A flat β-sheet offers a binder no deep pocket to fill, so the problem is to cover its nonpolar side chains while accommodating the polar and charged groups among them. The sheet here belongs to 2-C-methyl-D-erythritol 2,4-cyclodiphosphate synthase from the Terrabacteria group, and the binder is a 64-residue miniprotein that lays two helices across it. Every complex described is a model, and every binding outcome is a prediction drawn from such models, not a measurement.

Target sequence: MRVGFGYDIHVLQAGGGALLLGGHAITQELRLVGHSDGDVLLHAVSDAILGAVGLGDMGAHFPSDDPALKDADSASFLREAVRLAAERGLRPGNIDCTVVAGRPRLGEHRHAIECTLAEVANLDAARVNLKLKSNDGLDATGRGEAIAAYAVVLLLDESE

Starting binder: DEKEEEVRKIMRQFREQAWEAFDRIARLLKEGGLSPEEIQRILDNAEEIVQDMMDRMEEIIRSQ

Each mutant is built from and compared with the reference, the best design so far. Changes are always in the binder.

## Mutant 1: positions 10 and 14

Ile10→Pro + Phe14→Tyr is predicted to weaken binding. Both sit in the first helix and keep their target partners: Met1 and Val3 for position 10, and Val3, Phe5 and Val152 for position 14. Proline may disturb the helix, and tyrosine brings a hydroxyl into nonpolar surroundings, but the two effects cannot be separated here.

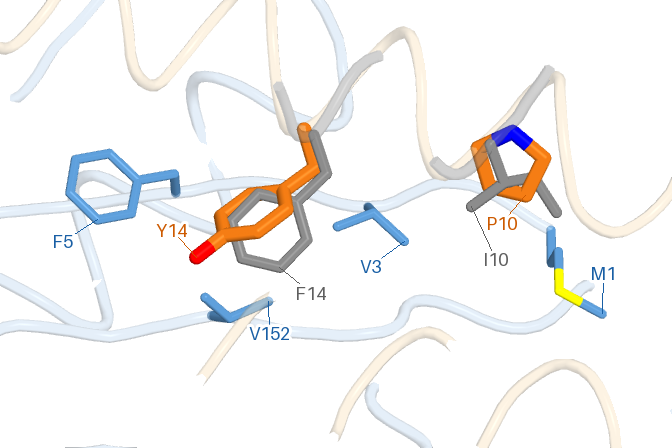
Ile10→Pro + Phe14→Tyr beside target Met1, Val3, Phe5 and Val152, with old side chains gray, new ones orange and target residues blue. Dashes in these pictures mark polar contacts in a single prediction; the description keeps to bonds found in a majority of the models.

## Mutant 2: positions 14 and 64

With Phe14→Trp + Gln64→Ile, predicted affinity decreases sharply. Tryptophan touches the same target residues as phenylalanine, and the C-terminal residue still meets target Met1. Binder Gln17, however, loses contact with target Gly4. The bulky indole may hold the helix off the sheet, although either change could be responsible.

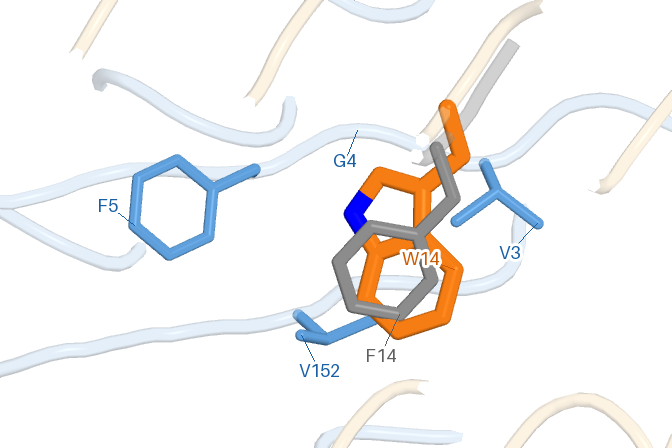
Phe14→Trp with target Val3, Gly4, Phe5 and Val152.

## Mutant 3: position 10

Ile10→Leu ranks higher and becomes the reference. Leucine keeps target Met1 and Val3 and also reaches Arg2, while binder Glu6 and Arg56 gain contacts with target Met1 and Lys131, respectively. Moving the branch away from the backbone probably suits both the helix and the fit against the target's first strand.

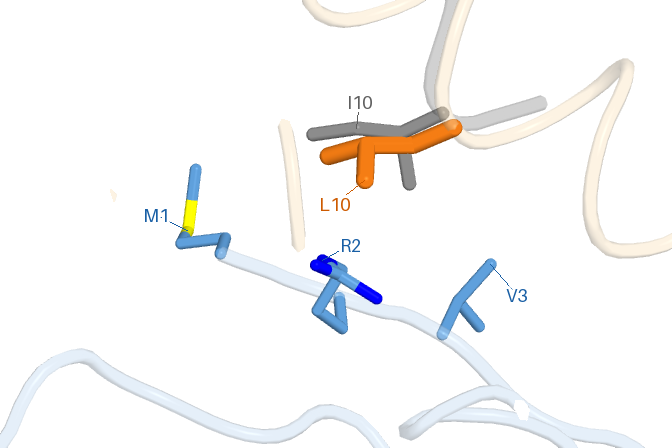
Ile10→Leu with target Met1, Arg2 and Val3.

## Mutant 4: position 14

Predicted affinity increases with Phe14→Leu, which is carried forward. The smaller side chain retains target Val3, Phe5 and Val152 and adds Gly4. In the second helix, binder Met53 now reaches target Cys97, and binder Met57 reaches target Val153. Removing the ring plausibly lets both helices settle closer to the sheet.

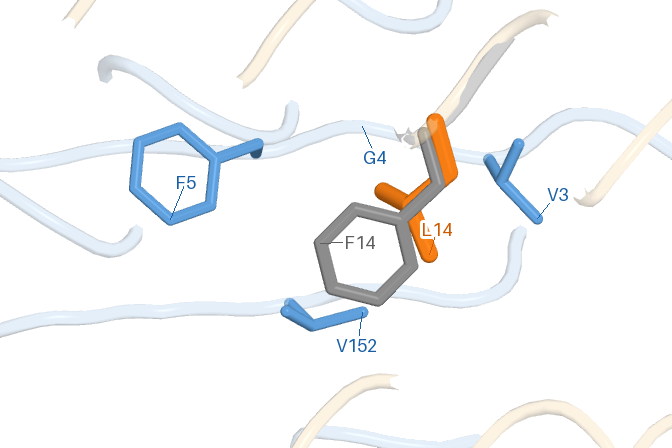
Phe14→Leu with target Val3, Gly4, Phe5 and Val152.

## Mutant 5: positions 25 and 46

Ile25→Glu + Ala46→Met is predicted to bind more tightly, and both changes enter the reference. Position 25 touches target Tyr7 before and after. In the second helix, alanine meets only target Tyr150, whereas methionine spans Tyr150 and Tyr7. A flexible, sulfur-containing chain suits aromatic rings and may explain the gain, but neither change is tested alone.

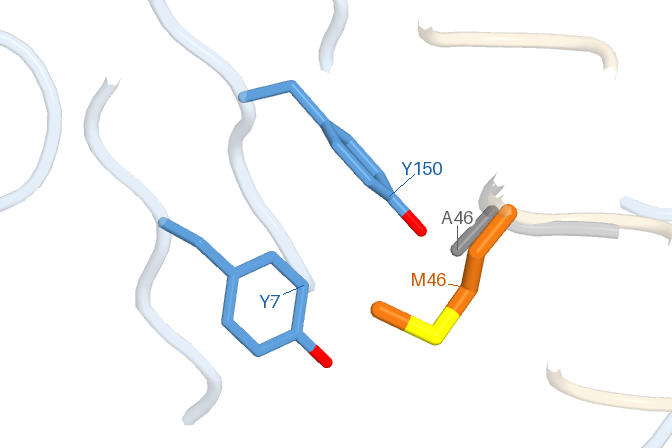
Ala46→Met with target Tyr7 and Tyr150.

## Mutant 6: position 60

Ile60→Val leaves predicted affinity about the same, so the reference stays. Valine preserves the contact with target Asn94, which binder Met57 now also touches. Isoleucine's extra carbon seems to contribute little near the end of the second helix.

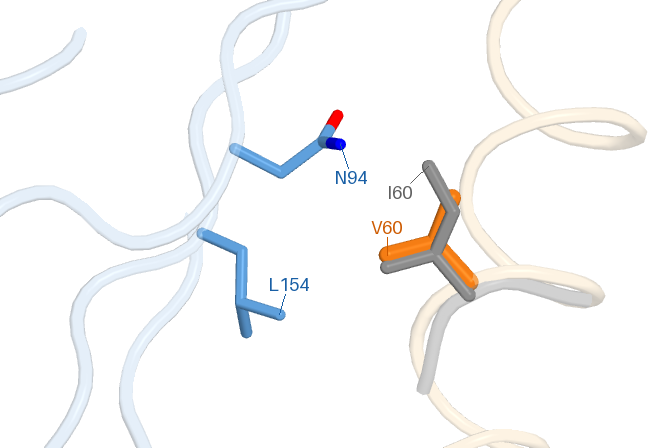
Ile60→Val with target Asn94 and Leu154.

## Mutant 7: position 21

Ala21→Thr ranks level with the reference and is not kept. Threonine extends this first-helix contact from target Phe5 to Tyr7. Its lower helix propensity may offset that gain; an added contact need not be an improvement.

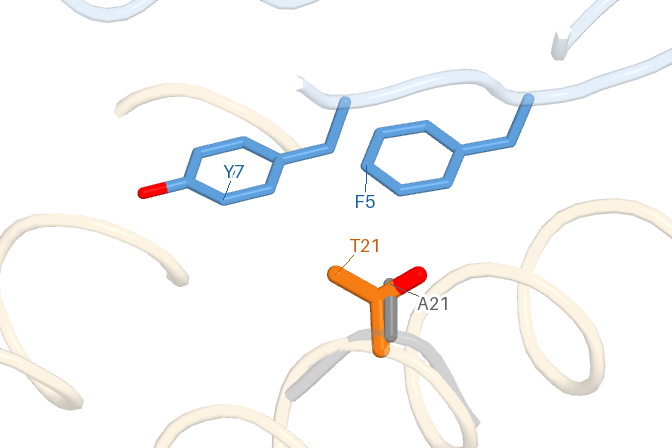
Ala21→Thr with target Phe5 and Tyr7.

## Mutant 8: position 64

Gln64→Met makes no clear difference to predicted affinity. The terminal residue keeps target Met1 and trades Leu154 for Leu156, while binder Ile61 closes in on target Leu154. The contacts appear to be reshuffled without net benefit, and glutamine stays.

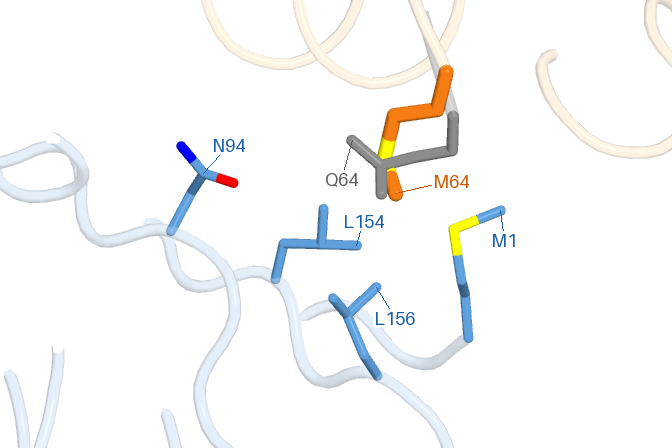
Gln64→Met with target Met1, Asn94, Leu154 and Leu156.

## Mutant 9: positions 14 and 57

Leu14→Met + Met57→Arg is predicted to bind far more weakly. Position 14 gives up target Gly4 and Phe5. Arginine gains a hydrogen bond to target Asn94 and a salt bridge with Asp96, but loses methionine's contacts with Val153 and Leu154. The new polar interactions apparently do not repay the lost nonpolar cover, though the cost cannot be assigned to one change.

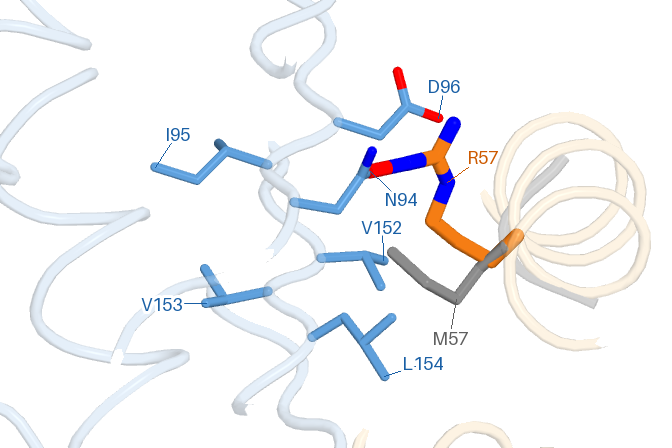
Met57→Arg with target Asn94, Asp96, Val152, Val153 and Leu154.

## Mutant 10: position 14

For Leu14→His, predicted affinity is much lower. Histidine keeps target Phe5 and Val152 but loses Val3 and Gly4, and binder Met57 no longer reaches target Val153. Burying a polar ring without a hydrogen-bond partner on the target is probably costly.

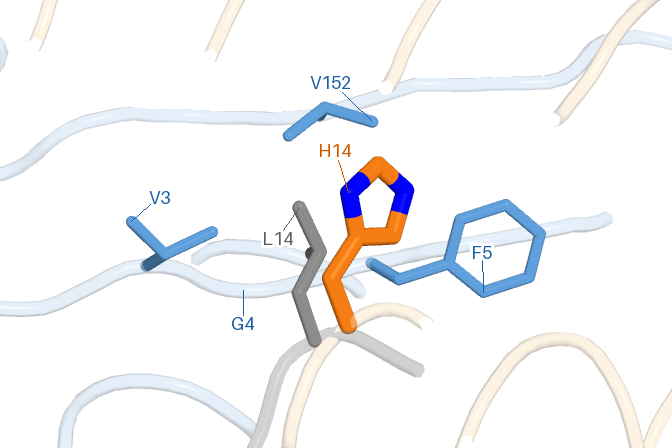
Leu14→His with target Val3, Gly4, Phe5 and Val152.

## Mutant 11: position 49

Ile49→Tyr ranks far lower. Tyrosine retains isoleucine's contacts with target Thr98, Lys133 and Tyr150, adds Val100, and hydrogen-bonds to Asn135. Its neighbors in the second helix suffer, however: Asn45, Met46 and Met53 lose target Leu138, Tyr7 and Ala151, respectively. The long ring may shift the helix enough to outweigh what it adds.

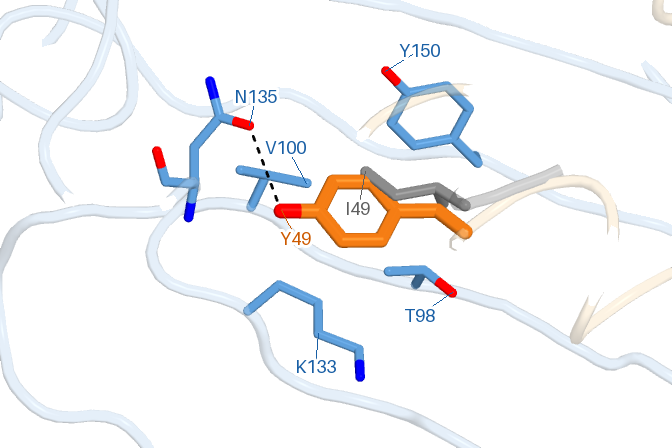
Ile49→Tyr with target Thr98, Val100, Lys133, Asn135 and Tyr150.

## Mutant 12: position 14

Predicted affinity decreases with Leu14→Tyr. The ring covers target Val3, Phe5 and Val152, but the Gly4 contact disappears, as does that between binder Met57 and target Val153. Both arrived with leucine, supporting the inference that a ring here keeps the binder from seating closely.

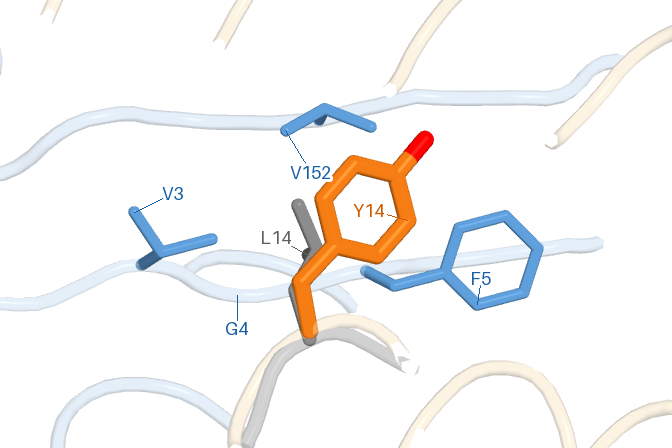
Leu14→Tyr with target Val3, Gly4, Phe5 and Val152.

## Mutant 13: positions 10 and 25

With Leu10→Phe + Glu25→Arg, predicted affinity is essentially unchanged, and neither change is adopted. Phenylalanine lies against target Met1 and Val3, as leucine does, while arginine keeps target Tyr7 and adds Ile9. Unless opposing effects cancel, position 10 has room for a ring and position 25 accepts either charge.

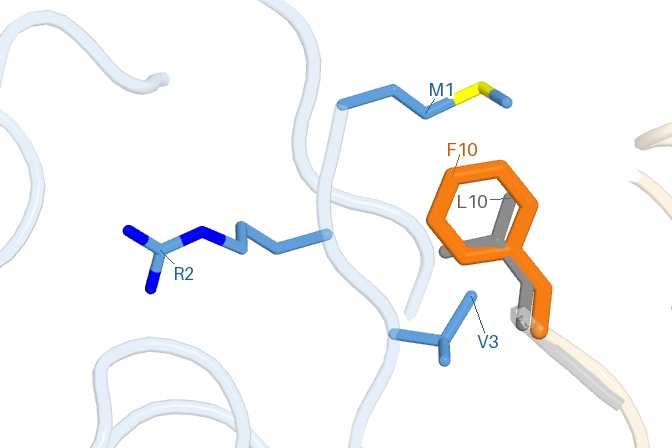
Leu10→Phe with target Met1, Arg2 and Val3.

## Mutant 14: position 18

Ala18→Asp is predicted to weaken binding greatly. Both residues face target Phe5 from the first helix, so the contacts alone do not explain the drop. A likely cause is that the carboxylate must shed water against a nonpolar ring, with no positive target partner to compensate.

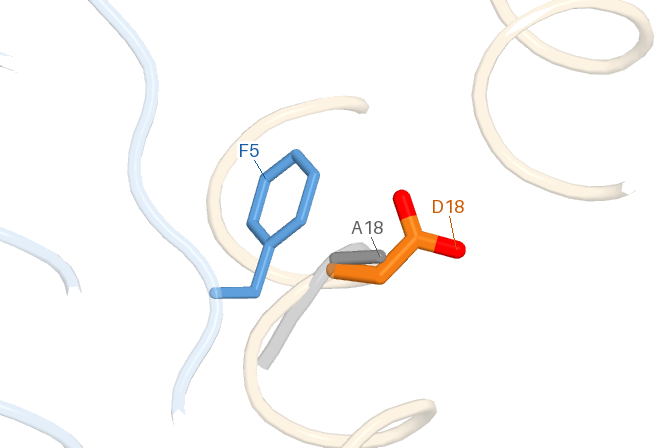
Ala18→Asp with target Phe5.

## Mutant 15: position 61

Ile61→Lys lowers predicted affinity steeply. Isoleucine only grazes target Met1, Val3 and Leu154, and lysine rests against Met1 alone. Binder Met57 loses target Val153, and binder Gln64 loses target Met1. Despite its light contacts, isoleucine may seal a nonpolar corner where a charge is poorly tolerated.

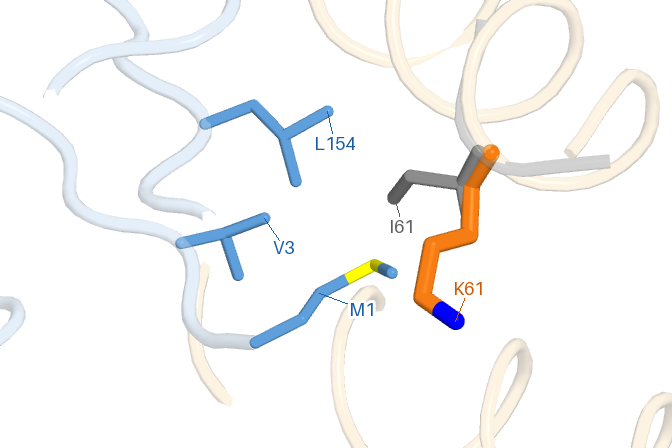
Ile61→Lys with target Met1, Val3 and Leu154.

## Mutant 16: positions 42 and 64

Ile42→Ser + Gln64→Phe ranks lower. Isoleucine leans on target Asp139, whereas serine hardly reaches that loop. Phenylalanine keeps target Leu154 but leaves Met1 for Arg127 and Leu156. Binder Leu14 and Met46 also lose target Gly4 and Tyr7, respectively, suggesting a shifted fit that either change could cause.

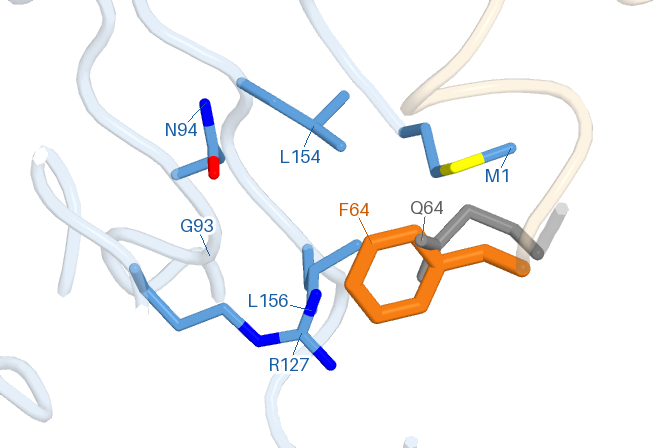
Gln64→Phe with target Met1, Arg127, Leu154 and Leu156.

## Mutant 17: positions 25 and 49

Predicted affinity is far lower for Glu25→Val + Ile49→Trp. Valine keeps the contact with target Tyr7. Tryptophan leaves target Thr98 and reaches Val100 and Asn135, and binder Asn45, Met46 and Met53 lose the same contacts as with tyrosine. That repetition points to bulk at position 49, without excluding a role for valine.

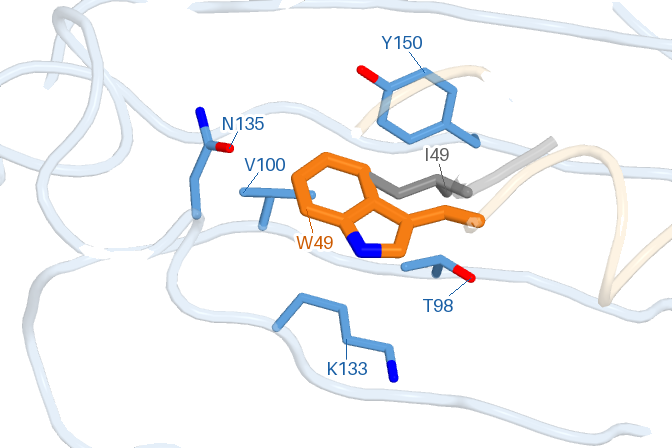
Ile49→Trp with target Thr98, Val100, Lys133, Asn135 and Tyr150.

## Mutant 18: position 6

Glu6→Asp has no evident effect on predicted affinity and is not retained. Glutamate merely brushes target Met1, and the shorter aspartate makes no lasting target contact. This early part of the first helix seems peripheral to the interface.

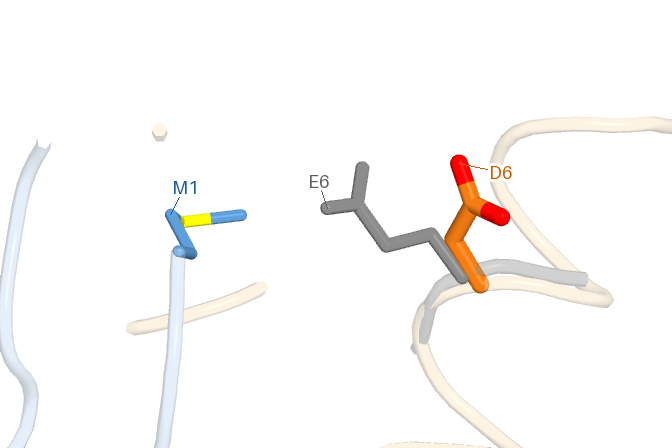
Glu6→Asp with target Met1.

## Mutant 19: positions 46 and 49

Met46→Leu + Ile49→Arg is predicted to bind much more weakly. Leucine still spans target Tyr7 and Tyr150. Arginine exchanges target Thr98 for Val100 and hydrogen-bonds to Asn135, but brings a positive charge beside Lys133, and the salt bridge from binder Asp52 to target Lys131 breaks. Arginine is the likelier culprit, given the other large residues tried there, but it is not isolated.

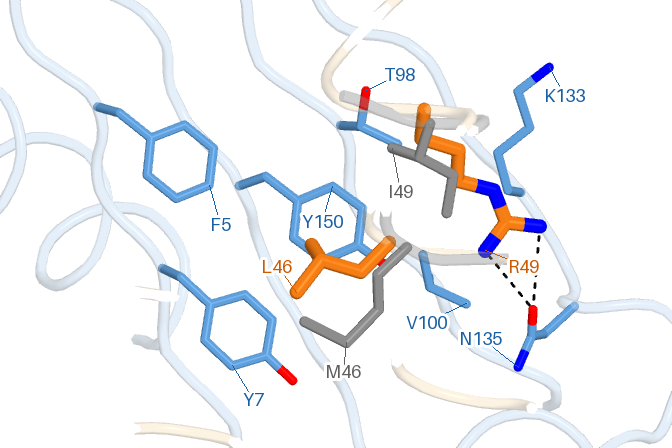
Met46→Leu + Ile49→Arg with target Tyr7, Thr98, Val100, Lys133, Asn135 and Tyr150.

## What the target asks of a binder

The best design overall is mutant 5, which carries Ile10→Leu + Phe14→Leu + Ile25→Glu + Ala46→Met. It ranks far higher than the starting binder, and its interface is modeled with confidence.

Final binder: DEKEEEVRKLMRQLREQAWEAFDREARLLKEGGLSPEEIQRILDNMEEIVQDMMDRMEEIIRSQ

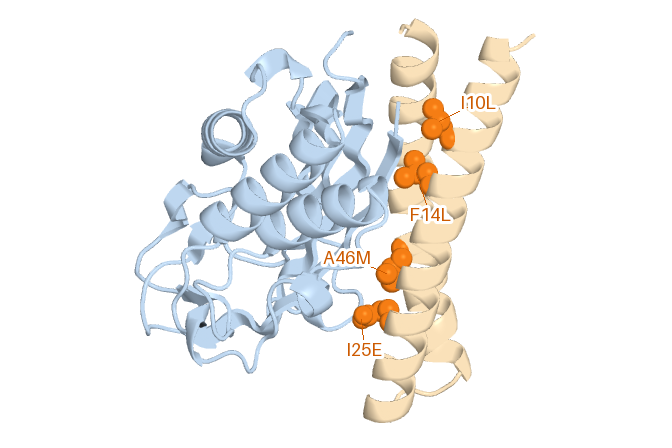
The final complex, with the target pale blue, the binder pale orange and side chains that differ from the start as orange spheres.

The predictions favor closely fitting nonpolar side chains over the middle of the sheet. In the first helix, that means Leu10 against target Met1 and Val3, Leu14 over target Val3, Gly4, Phe5 and Val152, and a small, uncharged residue at position 18 against target Phe5. In the second, they favor compact Ile49 beside target Thr98, Lys133 and Tyr150, nonpolar Ile61, and probably methionines at positions 46 and 57, covering the two target tyrosines and the Val152–Leu154 stretch, respectively.

Several untested features accompany this core in the model. Binder Met53 lies over target Tyr150 to Val152, binder Gln17 hydrogen-bonds to the backbone of target Val3 and Phe5, and binder Asn45 hydrogen-bonds to target Asn135. Binder Asp52 and Arg56 form salt bridges with target Lys131 and Asp96, respectively. Positions 6, 21 and 60 tolerate the modest changes tried, and position 25 appears permissive.

The predictions disfavor rings at position 14, large side chains at 49, and charges at 18, 61 and probably 57. They also argue against accepting a new hydrogen bond or salt bridge at the expense of close nonpolar contact.